# Editing a nanobody against NrdR

The target is the transcriptional repressor NrdR from Delftia acidovorans.

Target sequence: MKCPFCSHPDTQVVETREAEDGGFIRRRRQCGGCDKRFTTYERPEVSFPAIVKKDGRRIEYERAKLLGSFKIALRKRPVSTEQIDAAIERIEERLRNLGEREVLSSRLGEMVMRELKLLDKVGYIRYASVYRSFEDVDDFKNVMDEVRNPG

Starting nanobody, numbered sequentially: QVQLQESGGGLVQAGGSLRLSCTTSGFTSSDLADSWFRQAPGEEREFVGAISADGSETDYADSVEGRFTISRDNAKNTFYLQMNSLKTEDTAVYYCARGYKLGFLDLRNLLIDVWGQGTQVTVSS

Structure prediction before any mutation:
């Protein structure tokens, strides 16, 4: 690790301590160039998976894109910003908990549909009509039946 | 309200080429994309291809990939469908459309907001 004071490329760990809750490792380092000491912290990074499109491209997850989907699907619907934010937080928690480096865009689309179904049935139908590419009248009827008879 | 108008349809021999234009009355934005659909008599309207607002991304139906190309000129508020190696099964009314991109879904999965009026393309043997 490079020294933050003189940019010397070689610094050595002289002390390691683990936090009592196990949440991070604290290390004391000393520069081989200027002899100054500094502290570093090592924490697990729990990041969102990359989104894999149908064509195989990988893009980063962005909350703003997910929010845009909800706003478009729910335009002119009586759903509050707080409800939308809570739905997005549930999706984000699920994404973090997958423990996977990648997720298909289709799988994320399914998570969005589940949340929309709870929020507003019109918004759900709008999204589902695009997502499932209703090629069969029975598929559309099944979506409508799910909205009317959720049990 | 944005309006879309197709032009450039007509009669063409199989193996020939044709270029369609779609002129829009308004500017595009990064949350929008533009697309072409077609509908043969007695058939449902089918996706042909789509292009992102800045033109950097395109998506095509398998039946036209390699033969059709979508492009755009944002200074003219126009996007295009170049159709090459035309076949008789390409005969249809062609519609341009503008829609919203839904998050992380593919460019072909637009929530269509506006349709054009349609232009007839007839490919004769």
């Amino acid at each position: 690790m490079k020294c933050p004071f003189c940019s010397h490329p070689d610094t050595q760990v002289v002390e390691t301590r683990e936090a009592e809750d196990g949440g991070f490792i604290r290390r004391r380092r000393q520069c081989g160039g200027c002899d100054k000491r500094f502290t570093t912290y090592e924490r697990p990074e729990v990041s969102f998976p990359a989104i894999v499109k149908k064509d195989g491209r990988r893009i980063e997850y962005e909350r703003a894109k997910l929010l845009g989907s909800f706003k478009i699907a729910l335009r002119k619907r009586p759903v509050s910003t707080e409800q939308i934010d809570a739905a997005i937080e549930r999706i984000e928690e699920r994404l973090r908990n997958l423990g996977e480096r990648e997720v298909l865009s289709s799988r994320l689309g399914e998570m969005v549909m589940r949340e929309l179904k709870l929020l507003d049935k019109v918004g759900y139908i709008r999204y589902a009509s695009v997502y499932r590419s209703f090629e069969d009248v029975d598929d559309f009827k099944n979506v409508m039946d799910e909205v009317r008879n959720p049990g | 309200q944005v309006q879309l108008q197709e032009s450039g349809g007509g009669l063409v021999q199989a193996g020939g080429s044709l270029r369609l234009s779609c002129t829009t009355s308004g500017f595009t934005s990064s949350d929008l994309a533009d697309s072409w659909f077609r509908q043969a008599p007695g058939e449902e309207r089918e996706f042909v291809g789509a292009i992102s607002a800045d033109g950097s991304e395109t998506d095509y139906a398998d039946s036209v990939e390699g033969r059709f190309t979508i492009s755009r000129d944002n200074a003219k508020n126009t996007f295009y469908l170049q159709m090459n190696s035309l076949k008789t099964e390409d005969t249809a009314v062609y519609y341009c459309a503008r829609g919203y991109k839904l998050g992380f879904l593919d460019l072909r999965n637009l929530l269509i907001d506006v349709w054009g009026q349609g232009t007839q393309v007839t490919v004769s043997s």

All structures and binding outcomes here are computed predictions, and none has been checked by experiment.

## Trial 1

In the binder's CDR3 loop, Phe104 sits in a pocket formed by target Ile51, Ile59, Tyr61, Glu62, Lys65, Leu66 and Leu108, while binder Leu105 touches target Tyr127 and Tyr131. Would you agree that changing Phe104 to Tyr and Leu105 to Gly makes a better binder?

No, predicted binding is slightly worse, so the starting design remains the template, our best design so far. Tyr104 hydrogen-bonds to the backbone of target Glu60 and Glu62, and Gly105 bonds through its backbone to target Lys53 and Tyr131. These bonds may not repay the lost leucine packing, though either edit could be responsible.

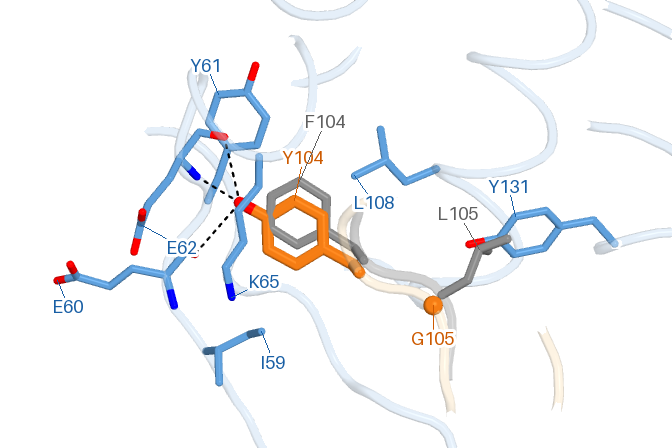
Phe104 to Tyr and Leu105 to Gly near target Glu60, Glu62 and Tyr131, with old side chains gray, new ones orange and target residues blue. Only one of the repeated predictions is pictured each time, with dashes for its possible hydrogen bonds; only those that persist from model to model count as bonds in the text.

## Trial 2

Binder Phe104 occupies that pocket, and Asn109 hydrogen-bonds to the backbone of target Val130. Is Phe104 to Met with Asn109 to Tyr a favourable change?

Yes, it is predicted to be favourable, and both edits enter the template. Met104 keeps most pocket contacts, while Tyr109 only grazes target Ser106 and Tyr127. Binder Glu57 also gains a salt bridge to target Lys53. Flexible methionine may settle more easily into the pocket, but neither edit can take the credit alone.

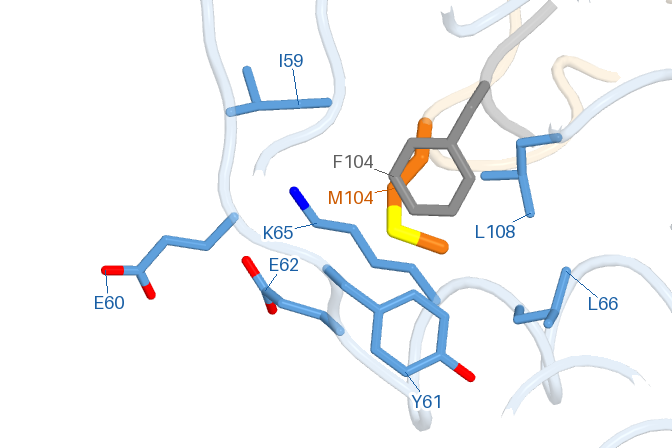
Phe104 to Met among target Ile59, Tyr61, Lys65, Leu66 and Leu108.

## Trial 3

Binder Asp106 rests against target Lys54, hydrogen-bonding to its backbone and to target Ser105. Is there any binding benefit from Asp106 to Tyr?

None: it is a large predicted liability, and the template stands. The variant cannot be placed reliably, so its contacts are unknown. A bulky ring probably cannot reproduce the short carboxylate's hydrogen bonds.

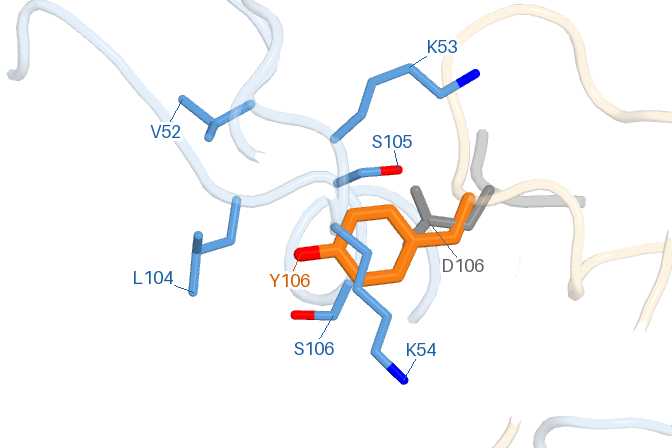
Asp106 to Tyr beside target Lys53, Lys54 and Ser105.

## Trial 4

Binder Leu102 touches target Ser69 and Tyr127. Should the Leu102 to Phe variant bind worse than the template?

No, it is expected to bind better, and it becomes the template. Phe102 keeps those partners and adds target Ile72 and Val130. The broader ring plausibly covers more nonpolar surface, outweighing a lost salt bridge between binder Asp59 and target Lys54.

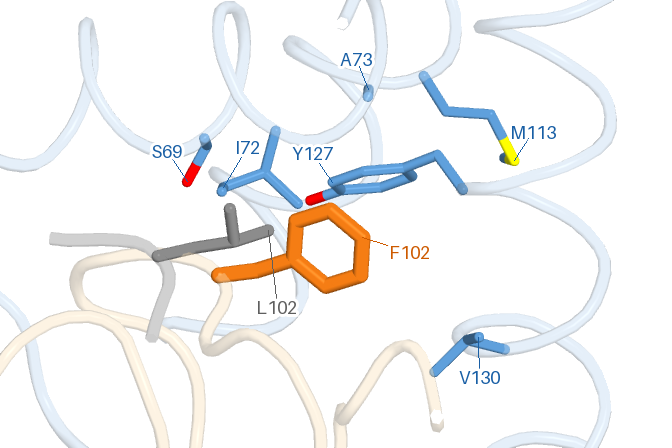
Leu102 to Phe among target Ser69, Ile72, Tyr127 and Val130.

## Trial 5

Binder Phe102 now spans target Ser69, Ile72, Tyr127 and Val130, while binder Leu110 just brushes that valine. Consider Phe102 to Leu with Leu110 to Ile. Does the pair raise, lower or preserve binding?

It lowers predicted binding and is dropped. The binder shifts, Leu102 lacks the contacts with target Ile72 and Val130, and Ile110 remains peripheral. Losing the ring is a likely cause, given the previous trial.

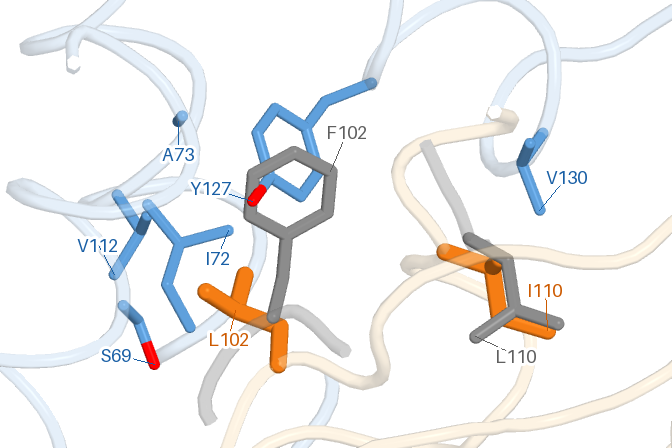
Phe102 to Leu and Leu110 to Ile near target Ser69, Ile72, Tyr127 and Val130.

## Trial 6

Binder Met104 lies against pocket residues including target Ile59, Tyr61, Lys65 and Leu66. In what direction, if any, would Met104 to Asp move binding?

Predicted binding stays about where it is, and the template keeps methionine. With the binder repositioned, Asp104 touches target Ile51 and Ile59, bonds through its backbone to target Lys53 and forms a salt bridge with target Lys65. That charge pairing may offset the reduced nonpolar contact.

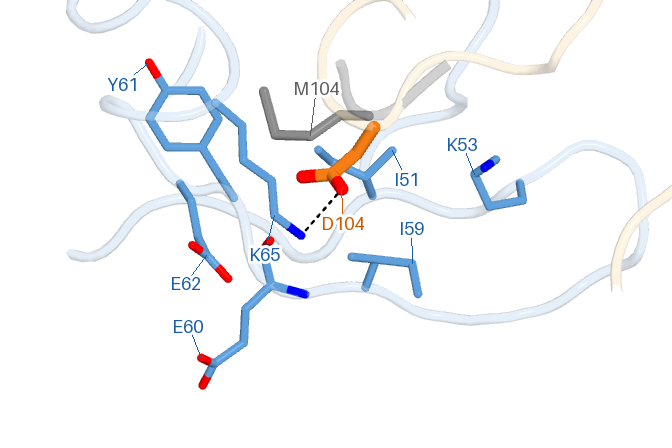
Met104 to Asp near target Ile51, Lys53, Ile59 and Lys65.

## Trial 7

Binder Gly103 makes a backbone hydrogen bond to target Ser69. Suppose someone claims that Gly103 to Leu improves on the template: do you agree?

The prediction agrees, and Leu103 joins the template. It preserves the hydrogen bond and leans on target Lys65, whose hydrocarbon stem can suit a leucine. The binder also shifts, bringing its Asp59 and Glu65 into salt bridges with target Lys54, so the gain may extend beyond the new side chain.

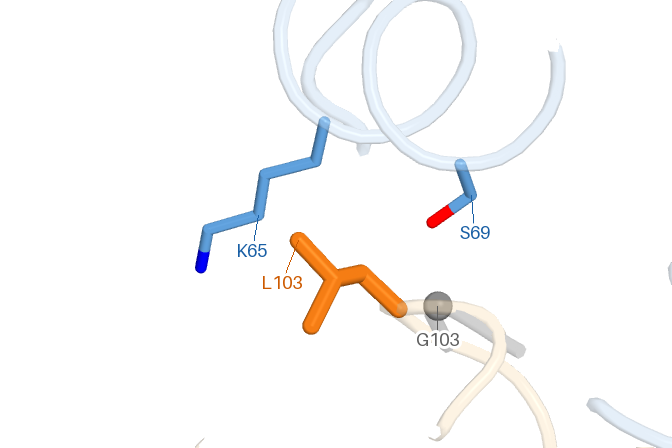
Gly103 to Leu beside target Lys65 and Ser69.

## Trial 8

In this template, binder Tyr109 lies against target Gly109, Met113 and Ser129. Could you say whether Tyr109 to Leu favours binding?

It is probably unfavourable, according to the prediction, so tyrosine stays. Leu109 meets target Val112, Met113 and Tyr131, but the binder moves and its Phe102 loses target Tyr127. The aromatic ring may help hold the loop in place.

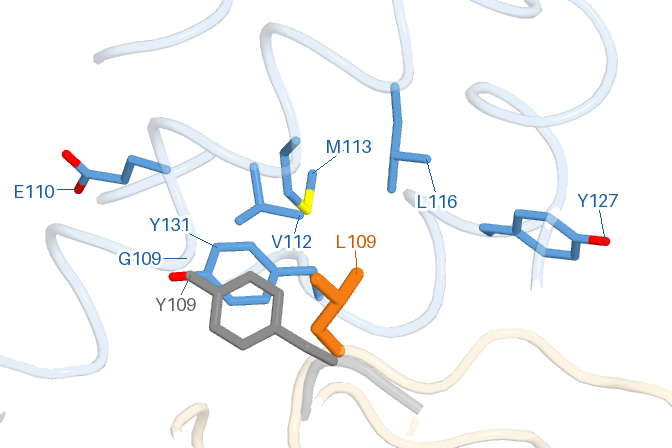
Tyr109 to Leu near target Gly109, Val112, Met113 and Tyr131.

## Trial 9

Binder Phe102 now nestles among target Leu66, Ser69, Phe70, Val112 and Tyr127, and binder Leu111 touches target Ile72, Arg126 and Tyr127. Is anything gained from Phe102 to Leu with Leu111 to Pro?

Neither benefit nor harm is predicted, and the template is unchanged. In a shifted pose, Leu102 touches target Ser69 and Ile72, and Pro111 retains only target Tyr127. New contacts elsewhere, including a salt bridge from binder Glu43 to target Arg132, may compensate for the thinner packing.

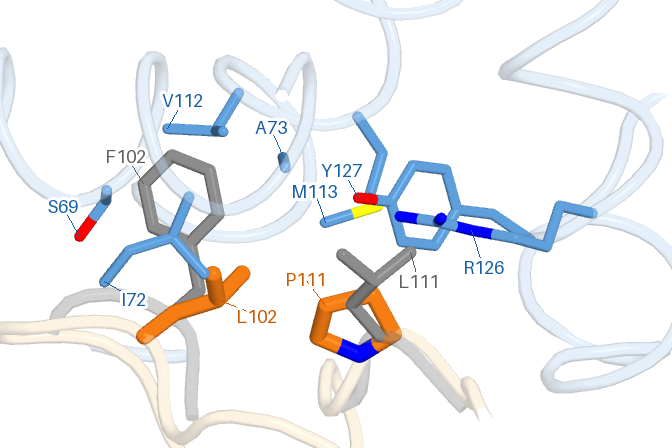
Phe102 to Leu and Leu111 to Pro near target Ser69, Ile72, Arg126 and Tyr127.

## Trial 10

Glu57, in the binder's CDR2, forms salt bridges with target Lys53 and Arg57. Would you expect Glu57 to Tyr to weaken binding?

Yes, modelled binding is worse, and glutamate stays. Tyr57 lies against target Lys53, Asp55 and Arg57 and hydrogen-bonds to the backbone of target Lys54. These neutral contacts apparently cannot replace a negative charge facing a basic patch.

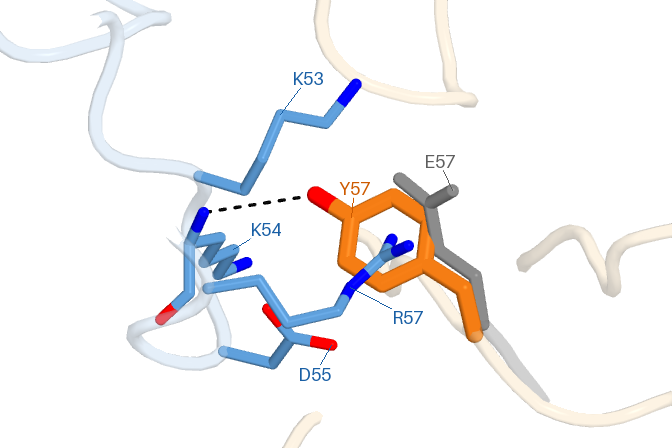
Glu57 to Tyr beside target Lys53, Lys54, Asp55 and Arg57.

## Trial 11

Binder Phe102 sits in the largely nonpolar site around target Phe70 and Tyr127, while binder Ile112 skims target Arg126 and Ala128. Does Phe102 to Tyr with Ile112 to Asp raise, lower or preserve binding?

It lowers predicted binding sharply, and neither edit is kept. No dependable arrangement emerges to explain why. Burying a hydroxyl could be costly, or the new charge could unsettle the loop.

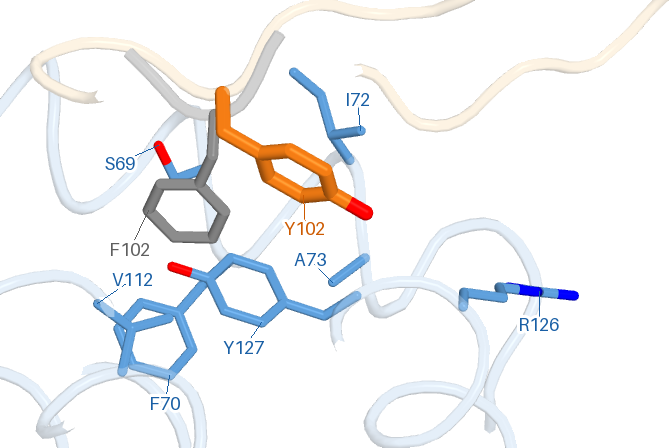
Phe102 to Tyr among target Ser69, Phe70, Val112 and Tyr127.

## Trial 12

Binder Leu105 now rests on a target helix at Leu108, Gly109 and Val112. Which way, if any, would Leu105 to Trp move binding?

Computed binding hardly moves, so the template retains leucine. The nanobody docks differently, with Trp105 reaching target Ile51, Ile59, Leu66 and Leu108 and making hydrogen bonds with target Lys53 and Ser105. The large ring seems to trade one hydrophobic seat for another.

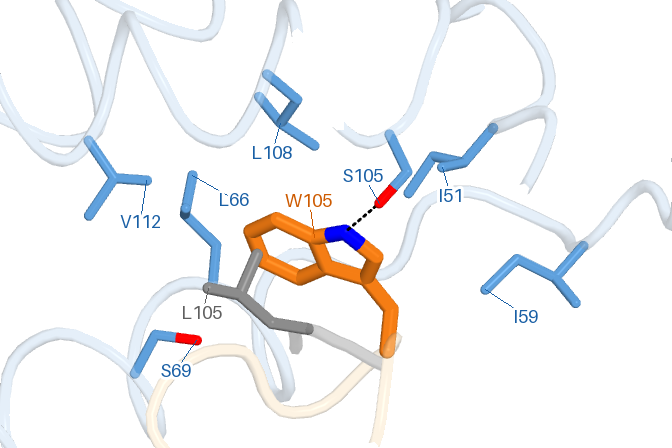
Leu105 to Trp near target Ile51, Ile59, Leu66 and Leu108, with the old binder laid onto the new pose.

## Trial 13

Binder Phe102 contacts the site around target Leu66 and Phe70, and binder Tyr109 covers target Gly109, Met113 and Ser129. Would you accept the claim that Phe102 to Leu with Tyr109 to Asn gives a better binder?

No, predicted binding is far worse, and the template holds. In a different docking arrangement, Leu102 touches target Ser69, Ile72 and Tyr127, while Asn109 makes only glancing contacts. Removing both rings probably strips away too much packing, although their separate shares are unknown.

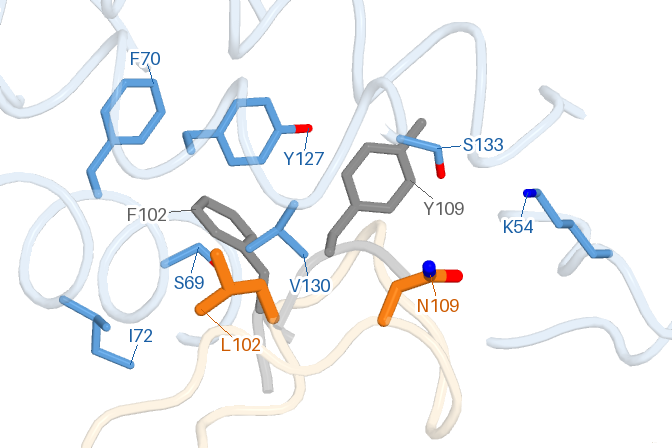
Phe102 to Leu and Tyr109 to Asn near target Lys54, Ser69, Ile72, Tyr127 and Val130.

## Trial 14

Binder Leu105 still covers target Leu108, Gly109 and Val112. Is Leu105 to Ser a favourable edit?

No, it is predicted to be strongly unfavourable and is discarded. The variant has no trustworthy placement, but small, polar serine presumably covers this helix poorly. Glycine's milder result in trial 1 came with another edit and a template in which Leu105 had different partners.

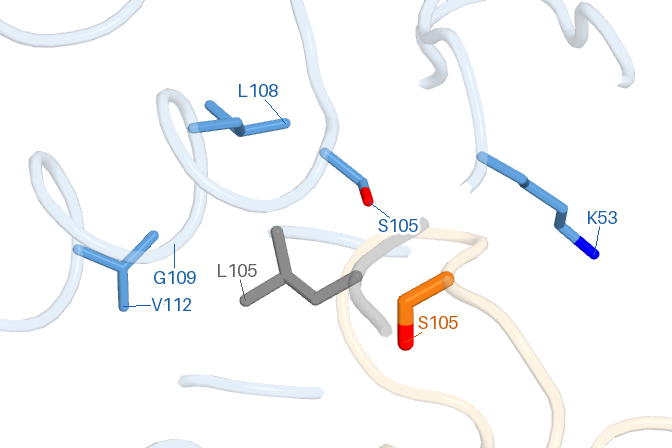
Leu105 to Ser near target Leu108, Gly109 and Val112.

## What the predictions favour

The best design carries Leu102 to Phe, Gly103 to Leu, Phe104 to Met and Asn109 to Tyr. It is predicted to bind far better than the start, with moderate confidence in its modelled interface.

Final sequence: QVQLQESGGGLVQAGGSLRLSCTTSGFTSSDLADSWFRQAPGEEREFVGAISADGSETDYADSVEGRFTISRDNAKNTFYLQMNSLKTEDTAVYYCARGYKFLMLDLRYLLIDVWGQGTQVTVSS

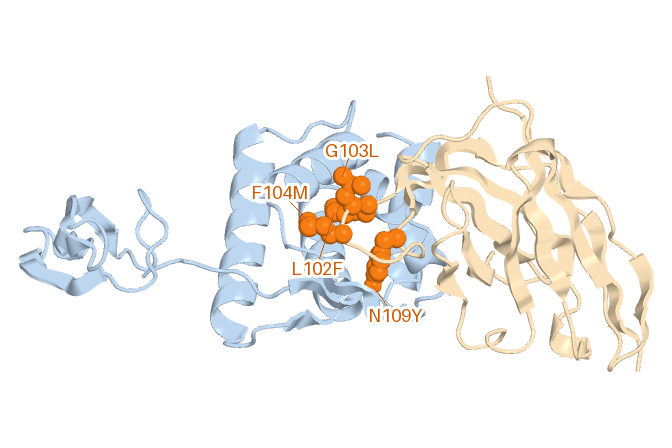
The final complex, with the target pale blue, the binder pale orange and side chains that differ from the start as orange spheres.

The predictions favour a largely hydrophobic CDR3 laid against NrdR's helices. On the binder, that means phenylalanine at 102 near target Phe70 and Tyr127, leucine at 103 against target Lys65, a substantial nonpolar side chain at 105, and probably tyrosine at 109. Binder position 104 is more permissive: methionine suits the pocket, but aspartate does about as well when paired with target Lys65.

They also favour acidic binder residues facing target Lys53, Lys54 and Arg57, especially Glu57 for its salt bridges and Asp106 for its hydrogen bonds. They argue against replacing either acid with tyrosine, putting serine at 105, removing the rings at 102 and 109 together, or combining tyrosine at 102 with aspartate at 112.